The target was the CBM39 domain of the beta-1,3-glucan-binding protein from Plodia interpunctella.

Target sequence: YVVPSAKLEAIYPKGLRVSIPDDGFSLFAFHGKLNEEMDGLEAGHWARDITKPKEGRWTFRDRNVKLKLGDKIYFWTYVIKDGLGYRQDNGEWTVTEFVN

Starting antibody Fv, numbered sequentially along each chain: VH: EVQLLESGGGLVQPGGSLRLSCAASGFTIDDYNMSWVRQAPGKGLEWVSSIQLNGVFIYYADSVKGRFTISRDNSKNTLYLQMNSLRAEDTAVYYCARGIGGRYDLGGGMGVWGQGTTVTVSS VL: QAVLTQPASLSASPGASASLTCTLRSGIRVRKYSIYWYQQKPGSPPQYLLRYRSDSRKQQGSGVPSRFSGSKDASANAGILLISGLQSEDEADYYCMIYLDDADVFGGGTKLTVL

Here is the predicted structure of the unmutated complex.
Amino acid sequence: YVVPSAKLEAIYPKGLRVSIPDDGFSLFAFHGKLNEEMDGLEAGHWARDITKPKEGRWTFRDRNVKLKLGDKIYFWTYVIKDGLGYRQDNGEWTVTEFVN
Amino acid sequence: EVQLLESGGGLVQPGGSLRLSCAASGFTIDDYNMSWVRQAPGKGLEWVSSIQLNGVFIYYADSVKGRFTISRDNSKNTLYLQMNSLRAEDTAVYYCARGIGGRYDLGGGMGVWGQGTTVTVSS
Amino acid sequence: QAVLTQPASLSASPGASASLTCTLRSGIRVRKYSIYWYQQKPGSPPQYLLRYRSDSRKQQGSGVPSRFSGSKDASANAGILLISGLQSEDEADYYCMIYLDDADVFGGGTKLTVL
Repeated sequence: YVVPSAKLEAIYPKGLRVSIPDDGFSLFAFHGKLNEEMDGLEAGHWARDITKPKEGRWTFRDRNVKLKLGDKIYFWTYVIKDGLGYRQDNGEWTVTEFVN
Repeated sequence: EVQLLESGGGLVQPGGSLRLSCAASGFTIDDYNMSWVRQAPGKGLEWVSSIQLNGVFIYYADSVKGRFTISRDNSKNTLYLQMNSLRAEDTAVYYCARGIGGRYDLGGGMGVWGQGTTVTVSS
Repeated sequence: QAVLTQPASLSASPGASASLTCTLRSGIRVRKYSIYWYQQKPGSPPQYLLRYRSDSRKQQGSGVPSRFSGSKDASANAGILLISGLQSEDEADYYCMIYLDDADVFGGGTKLTVL
């Protein structure tokens, strides 16, 4: 099973939103760092488990972080599907635009 | 004091089975990633298996896949290694090890080691 | 081709320094990995010494003296364990390790003799 790729969005005037489409998960976890590479599969500055989807998506949100163009998010994620864990490693994303 | 105590080693014939136990004290095993590492006589260290994120991820060395099963019982604070279809090359001291950081530190190596239990596979 | 290569043995005098190398296979860049170091004395289980990724990303094991330190030599594609002020109790086997592809991978070990 391949974990769906995460969609990352920088929110104006502040915030980070990370989501994946639902595919029968019981949990979605996001682990990330701002402007710092992950040391393996460490917890990161953001370490959050999402236990319920909304509108067909599993969404992590930090409403307080101020992102700027060129900021990089280094991350890894996992899901639980049918009692088994599945992981997507080596995530990297750069802020190129903002959304509302 | 953080301690790990392995047991269940012994002499077994090829094709036989053995279950190793690792009793943990001074910490709760569901808060850490746990591993088995073995060392054949006169040889180096070989990683065998890990159970990470309280069972969300379970990994095995290629040499033991399909024959060994790692598990835990959080109510007994105990890690297990079920070894089936044993071979002579499985002869080793088996160490139980706890991760260095918390359960999210998946690449955190082994911070605390037990004393080991000896498994001998011989006719 | 071994993932991690360590020299089989190394000798040094009391009070001197020893530099133990852990060379990664071609195609695996030392910059990308934390290098873990373990000490094992005869008849005893291994003990965690330290991990080193960079000067800002390192961790000393509990109770491990500061004379044990980690570094990297990028041109040699190697992790390095430096032991300064060698003492007789530092005579042991030393293993390096990396986390690669969901596995903990050990080097073959270096026997350090303190003469």

All structures and binding outcomes described here were computed, not measured.

## Candidate 1: light 99

The first substitution, light p.Tyr99Gln, replaced a CDR-L3 tyrosine that rested against target Leu41. Predicted affinity was lower than for the starting design, which remained the incumbent. No reliable binding geometry emerged, but a flexible, polar glutamine probably covered the leucine less well than an aromatic ring.

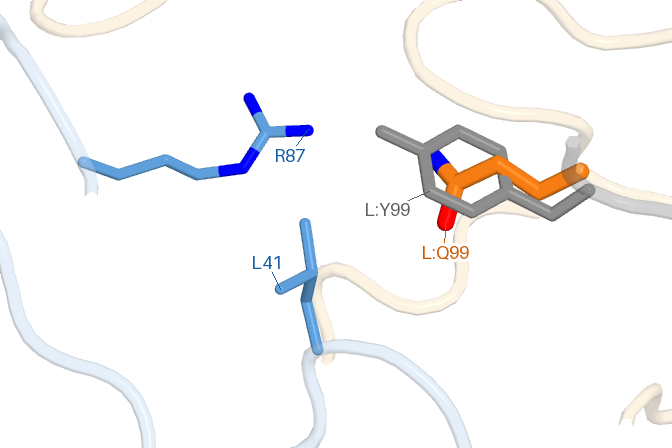
Light p.Tyr99Gln beside target Leu41 and Arg87, with the old side chain in gray, the new in orange and target residues in blue. Each close-up shows one of several predicted models, with close polar atoms joined by dashes; the discussion ignores those that don't recur across predictions.

## Candidate 2: heavy 107 and light 53

Next came heavy p.Gly107Ser + light p.Arg53Tyr. The CDR-H3 glycine had only grazed target Leu41, whereas the CDR-L2 arginine formed salt bridges with target Glu37 and Asp39 and a hydrogen bond to the Met38 backbone. The pair brought a predicted gain and was carried forward.

Heavy Ser107 hydrogen-bonded to the backbone of target Glu42, and light Tyr53 lay against target Asp39. Elsewhere, heavy Val56 gained a backbone hydrogen bond with target Gly85, while heavy Tyr104 lost its contacts with target Ala43 and Asp49. The new bonds may have outweighed the lost salt bridges, although neither substitution could be credited alone.

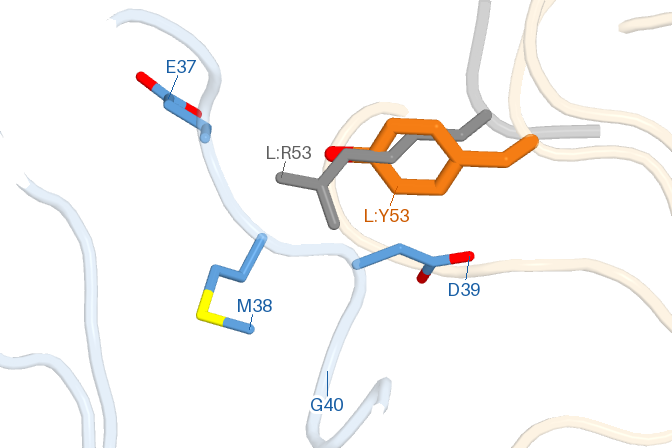
Light p.Arg53Tyr with target Glu37, Met38, Asp39 and Gly40.

## Candidate 3: light 34

In CDR-L1, light p.Ser34Trp replaced a serine that hydrogen-bonded to target Asp39. This candidate scored far below the incumbent and could not be placed on the target with confidence. Tryptophan removed the hydroxyl and was probably too bulky for the space beside the target loop.

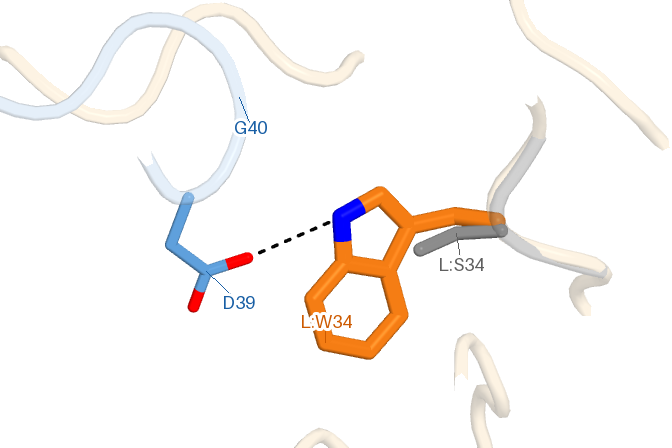
Light p.Ser34Trp with target Asp39 and Gly40, the previous binder superposed on the new pose.

## Candidate 4: heavy 105 and light 102

Two aspartates were exchanged in heavy p.Asp105His + light p.Asp102Ser. The heavy residue had skimmed target Leu41, Glu42 and Ala43, and the light one formed a salt bridge with target Arg87. A large predicted loss followed. The modelled complex was too uncertain to interpret, leaving the removal of that charge pair and crowding by the histidine ring as possible causes.

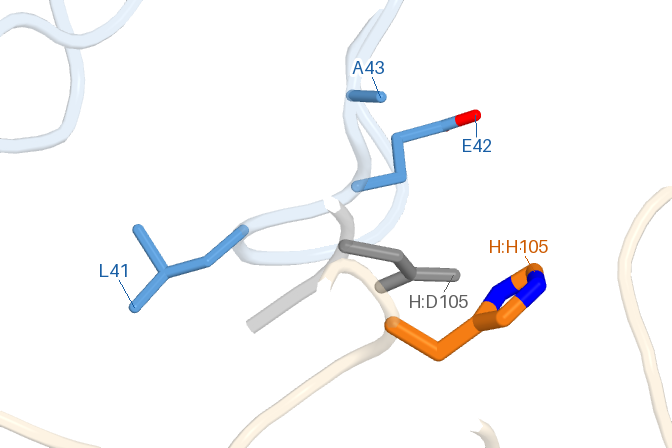
Heavy p.Asp105His with target Leu41, Glu42 and Ala43.

## Candidate 5: heavy 104

Heavy p.Tyr104Gly removed a CDR-H3 ring that leaned on target His31. Predicted affinity was essentially unchanged, and the incumbent was retained. The glycine made only marginal contact around target His31, Trp76 and the Leu41 to Ala43 stretch. Light Arg57 settled against target Asp39, while heavy Phe57 lost its packing with target Arg87. The tyrosine apparently contributed little on balance.

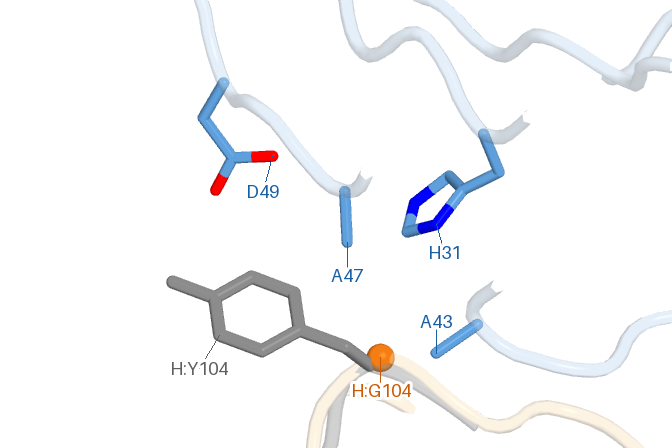
Heavy p.Tyr104Gly with target His31, Ala43, Ala47 and Asp49.

## Candidate 6: heavy 52 and 104

The same glycine reappeared in heavy p.Gln52Asn + heavy p.Tyr104Gly. Gln52, in CDR-H2, had no persistent contact with the target, and Tyr104 lay against target His31. By the model, this candidate was far more likely to bind, and it became the incumbent.

The new residues made only glancing contacts, but their neighbours changed partners. Heavy Asn54 hydrogen-bonded to target Tyr78, heavy Arg103 formed a salt bridge with target Asp49, and heavy Asp105 packed against target Glu42. Heavy Leu53 eased away from target Tyr78, and heavy Val56 lost its backbone bond to target Gly85. Because the glycine alone had been neutral, Asn52 appeared necessary, either by itself or in combination. The smaller side chains may have let both loops settle more favourably.

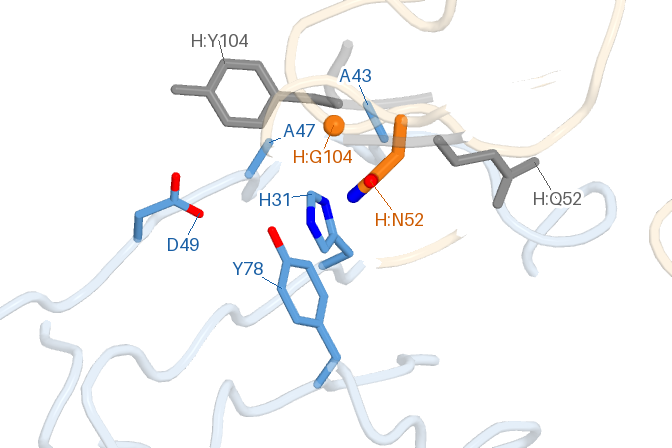
Heavy p.Gln52Asn + heavy p.Tyr104Gly with target His31, Ala43, Ala47, Asp49 and Tyr78.

## Candidate 7: light 104

Light p.Asp104Asn neutralised a CDR-L3 residue that had no lasting contact with the target. It scored slightly above the incumbent and was kept. The asparagine also stayed clear of the target, so direct contacts did not explain the small gain.

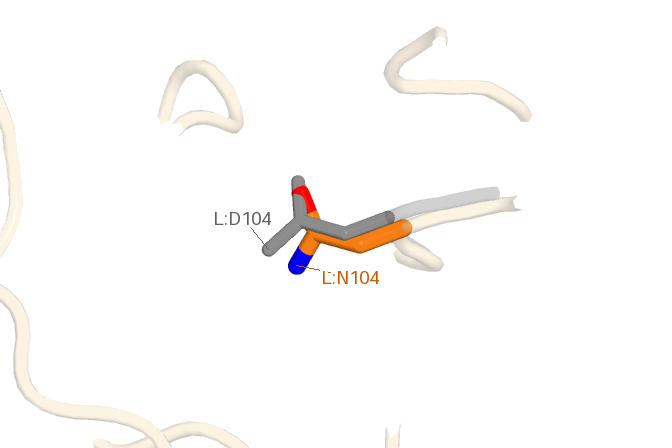
Light p.Asp104Asn, with no target residue near enough to be drawn.

## Candidate 8: heavy 103 and 107

Heavy p.Arg103Tyr + heavy p.Ser107Asp altered CDR-H3 twice. In the incumbent, the arginine paired with target Asp49, and the serine hydrogen-bonded to the backbone of target Asp39, Leu41 and Glu42. Predicted affinity was much lower, and no dependable pose was found. Tyrosine could not supply the positive charge, and aspartate was probably repelled by the acidic loop, but the two effects were not separable.

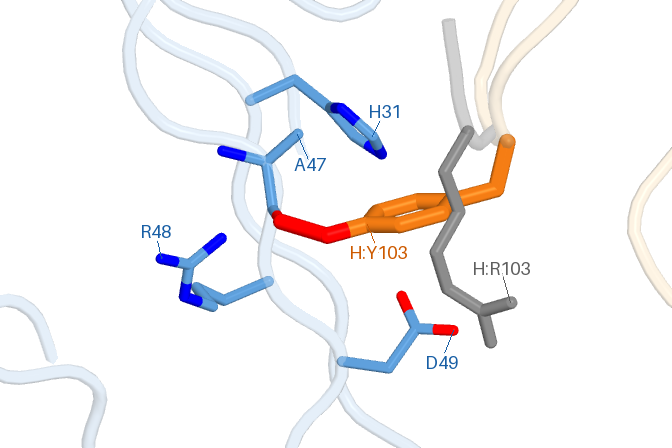
Heavy p.Arg103Tyr with target His31, Ala47, Arg48 and Asp49.

## Candidate 9: heavy 103 and light 102

In heavy p.Arg103Met + light p.Asp102Trp, hydrophobic residues replaced the salt-bridge partners of target Asp49 and Arg87, respectively. The result was a large predicted loss. The binder's position became uncertain, plausibly because these complementary charges had helped to orient it.

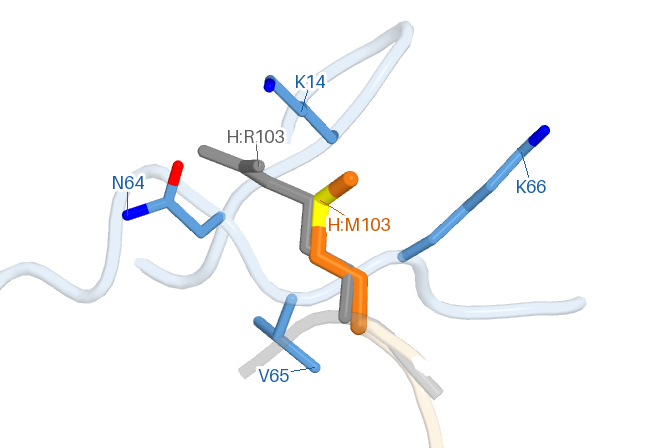
Heavy p.Arg103Met with target Lys14, Asn64, Val65 and Lys66, the previous binder superposed on the new pose.

## Candidate 10: light 30 and 102

Light p.Val30Ile + light p.Asp102Asn changed a CDR-L1 valine without stable target contact and the aspartate paired with target Arg87. Predicted affinity was probably lower, and the incumbent stood. Light Ile30 stayed off the target, light Asn102 held Arg87 through a hydrogen bond, and light Arg57 gained packing against target Asp39. A neutral amide may have been a weaker partner for arginine than a carboxylate, although an indirect effect of the isoleucine was not excluded.

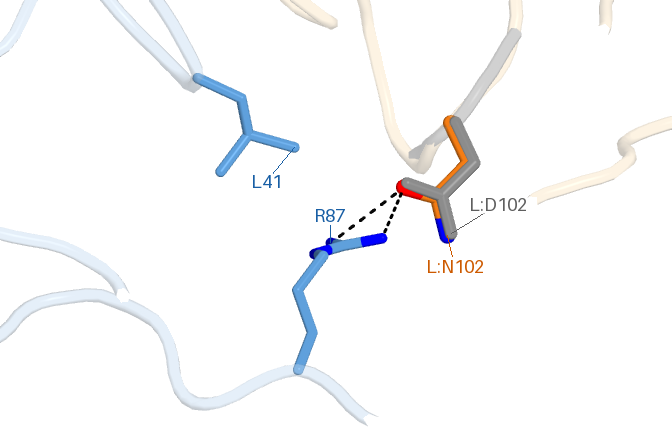
Light p.Asp102Asn with target Leu41 and Arg87.

## Candidate 11: heavy 57 and 103

The next pair was heavy p.Phe57Tyr + heavy p.Arg103Lys. The CDR-H2 phenylalanine sat against target Tyr78, Gly85, Tyr86 and Arg87, while the arginine bridged to target Asp49. The model rated this candidate far less likely to bind and gave it no well-defined pose. Aromatic character and charge were both preserved, which suggested that exact side-chain shape mattered in at least one position.

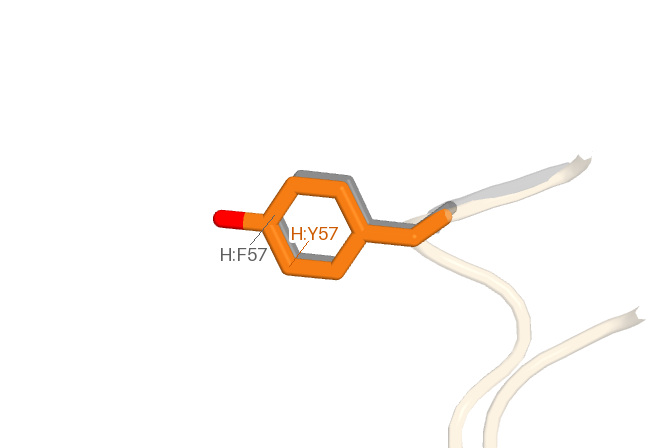
Heavy p.Phe57Tyr, the previous binder superposed on the new pose, with no target residue near enough to be drawn.

## Candidate 12: heavy 54 and 57

Within CDR-H2, heavy p.Asn54Ile + heavy p.Phe57Tyr replaced the asparagine hydrogen-bonded to target Tyr78 and the ring lying against Tyr78 and the target's Gly85 to Arg87 strand. The candidate scored far below the incumbent, and its contacts could not be assigned reliably. An isoleucine side chain cannot hydrogen-bond, but the tyrosine shared with the previous candidate was also a plausible cause.

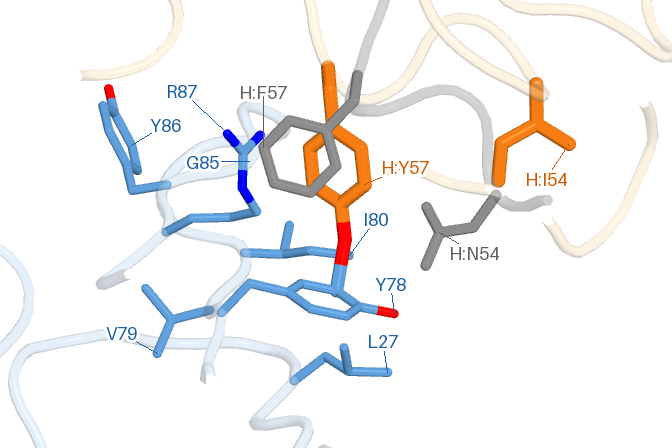
Heavy p.Asn54Ile + heavy p.Phe57Tyr with target residues including Tyr78, Ile80, Gly85, Tyr86 and Arg87.

## Candidate 13: heavy 57 and 102

Heavy p.Phe57Thr + heavy p.Gly102Thr exchanged that same ring, together with a CDR-H3 glycine that brushed target Ala43. Predicted affinity fell sharply, and no convincing complex was obtained. Threonine was probably too small to cover the phenylalanine's patch, and its branched side chain may also have restricted the loop at heavy 102.

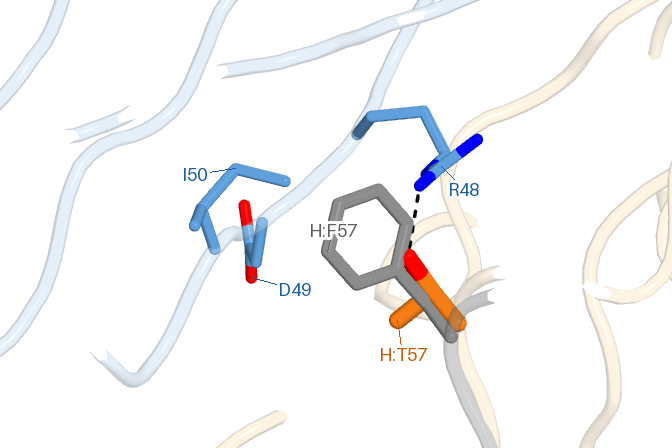
Heavy p.Phe57Thr with target Arg48, Asp49 and Ile50, the previous binder superposed on the new pose.

## Candidate 14: heavy 107 and light 53

Heavy p.Ser107Trp + light p.Tyr53Arg replaced the serine bonded to the backbone of target Asp39, Leu41 and Glu42, and restored arginine where tyrosine lay against Asp39. The predicted loss was large. Light Arg53 regained its salt bridge with target Asp39, but heavy Trp107 merely packed against target Leu41, and heavy Asp105 lost a hydrogen bond to the target Ala43 backbone. Added packing by heavy Leu106 and light Arg57 apparently could not make up for the missing backbone bonds.

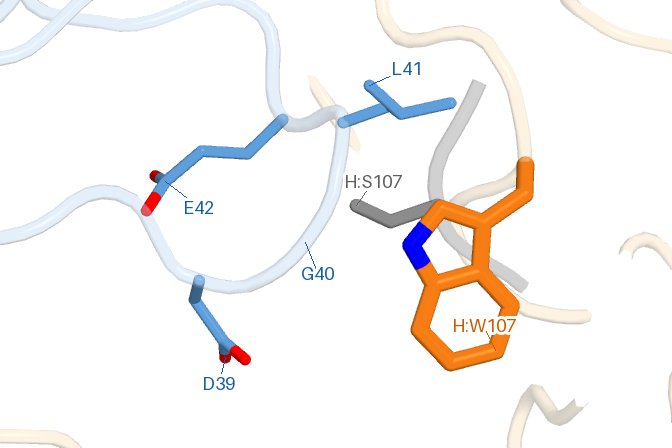
Heavy p.Ser107Trp with target Asp39, Gly40, Leu41 and Glu42.

## Candidate 15: heavy 105 and light 34

In heavy p.Asp105Tyr + light p.Ser34Arg, the outgoing aspartate had packed against target Glu42 and Ala43 and bonded to the Ala43 backbone, while the serine had bonded to target Asp39. This design was much less likely to bind, by the model, and its placement was unresolved. Although arginine would complement Asp39 in charge, either new side chain may have been too large for its site, as in the earlier substitutions at these positions.

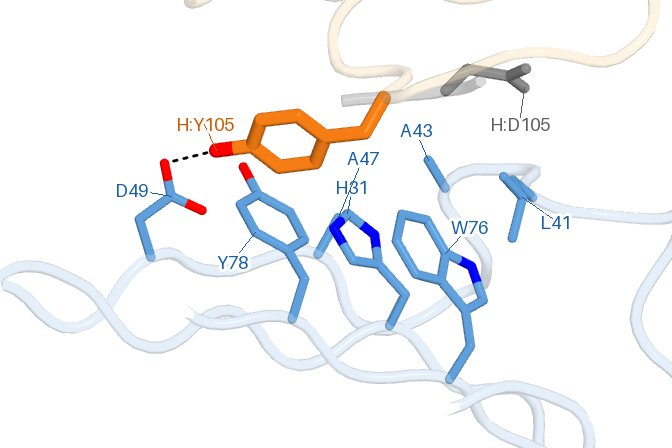
Heavy p.Asp105Tyr with target residues including His31, Leu41, Ala43, Asp49 and Trp76.

## Candidate 16: heavy 53

Heavy p.Leu53Trp enlarged a CDR-H2 residue that only lightly touched target Tyr78. It scored below the incumbent. The tryptophan made little contact with target Asp49 or Tyr78, and heavy Asn54, Arg103 and Asp105 lost their polar links to target Tyr78, Asp49 and Ala43, respectively. Heavy Val56 recovered its backbone bond with target Gly85, and light Arg31 paired with target Glu37. The bulky ring seemed to shift the binder into a less favourable set of contacts.

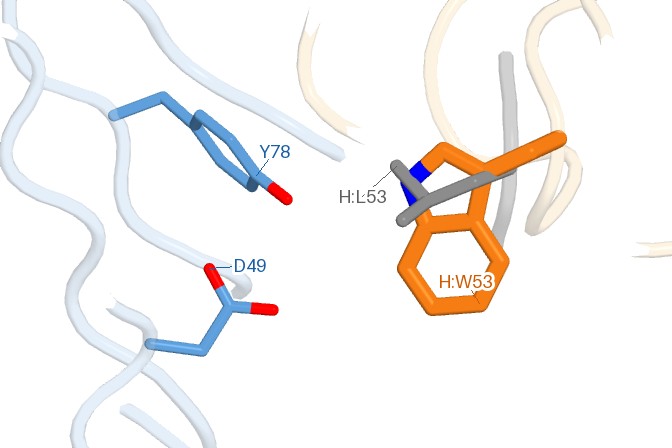
Heavy p.Leu53Trp with target Asp49 and Tyr78.

## Candidate 17: heavy 57

On its own, heavy p.Phe57Tyr added a hydroxyl to the ring seated against target Tyr78, Gly85, Tyr86 and Arg87. Predicted affinity was far lower, with no trustworthy pose. The site probably had neither room nor a bonding partner for the hydroxyl. This substitution was enough to account for the losses in candidates 11 and 12, leaving the effects of heavy Lys103 and Ile54 unknown.

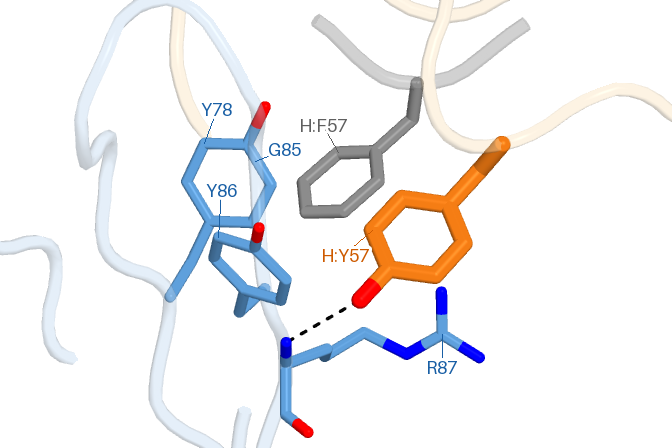
Heavy p.Phe57Tyr with target Tyr78, Gly85, Tyr86 and Arg87.

## Candidate 18: heavy 56 and 107

Heavy p.Val56Ile + heavy p.Ser107Gly lengthened a valine resting on target Ile80 and Gly85 and removed the serine bonded to the backbone of target Asp39, Leu41 and Glu42. The combination produced a large predicted loss.

Heavy Ile56 kept only the Ile80 contact, and heavy Gly107 only the main-chain bond with Leu41. Heavy Asn54 released target Tyr78, and heavy Phe57 drew away from target Tyr86 and Arg87. New salt bridges from light Arg31 and Lys32 to target Glu37 did not compensate. Both the missing hydroxyl and a displaced CDR-H2 may have contributed.

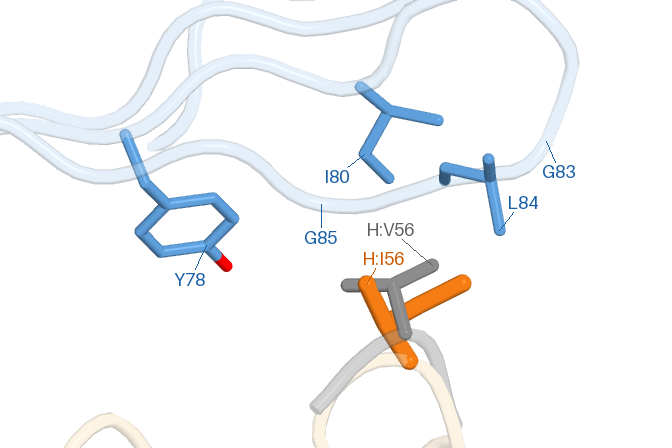
Heavy p.Val56Ile with target Tyr78, Ile80, Gly83, Leu84 and Gly85.

## The resulting design

Candidate 7 was the best overall, with a predicted affinity far higher than that of the starting design. It carried heavy p.Gln52Asn + heavy p.Tyr104Gly + heavy p.Gly107Ser + light p.Arg53Tyr + light p.Asp104Asn.

Final sequence: VH: EVQLLESGGGLVQPGGSLRLSCAASGFTIDDYNMSWVRQAPGKGLEWVSSINLNGVFIYYADSVKGRFTISRDNSKNTLYLQMNSLRAEDTAVYYCARGIGGRGDLSGGMGVWGQGTTVTVSS VL: QAVLTQPASLSASPGASASLTCTLRSGIRVRKYSIYWYQQKPGSPPQYLLRYYSDSRKQQGSGVPSRFSGSKDASANAGILLISGLQSEDEADYYCMIYLDDANVFGGGTKLTVL

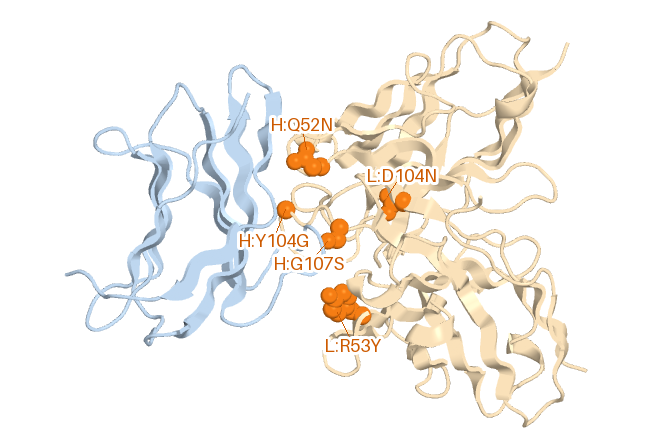
The final complex, with the target in pale blue, the binder in pale orange and side chains that differ from the start as orange spheres.

The predictions favoured a binder that gripped the target's acidic Glu36 to Ala43 loop with small polar residues: heavy Ser107 and Asp105 on its backbone, and light Ser34 on Asp39. Around these, heavy Leu106 and light Tyr99 gave hydrophobic cover to target Leu41, light Tyr53 lay against target Asp39, and light Arg57 paired with target Glu36 and Glu42.

On the target's strands, the clearest preference was for phenylalanine at heavy 57, flanked by heavy Val56 on target Ile80 and heavy Asn54 bonded to target Tyr78. Complementary charges also appeared favoured, with heavy Arg103 facing target Asp49 and light Asp102 facing target Arg87, although both were varied only in paired substitutions. Asparagine at heavy 52 with glycine at heavy 104 seemed to help by letting neighbouring residues reach the target.

The predictions argued against a hydroxyl on the heavy 57 ring, tryptophan at light 34 or heavy 53, and glutamine at light 99. Less directly, they disfavoured bulky residues at heavy 105 and 107, and giving up hydrogen bonds to the target loop's backbone in exchange for extra salt bridges to its side chains.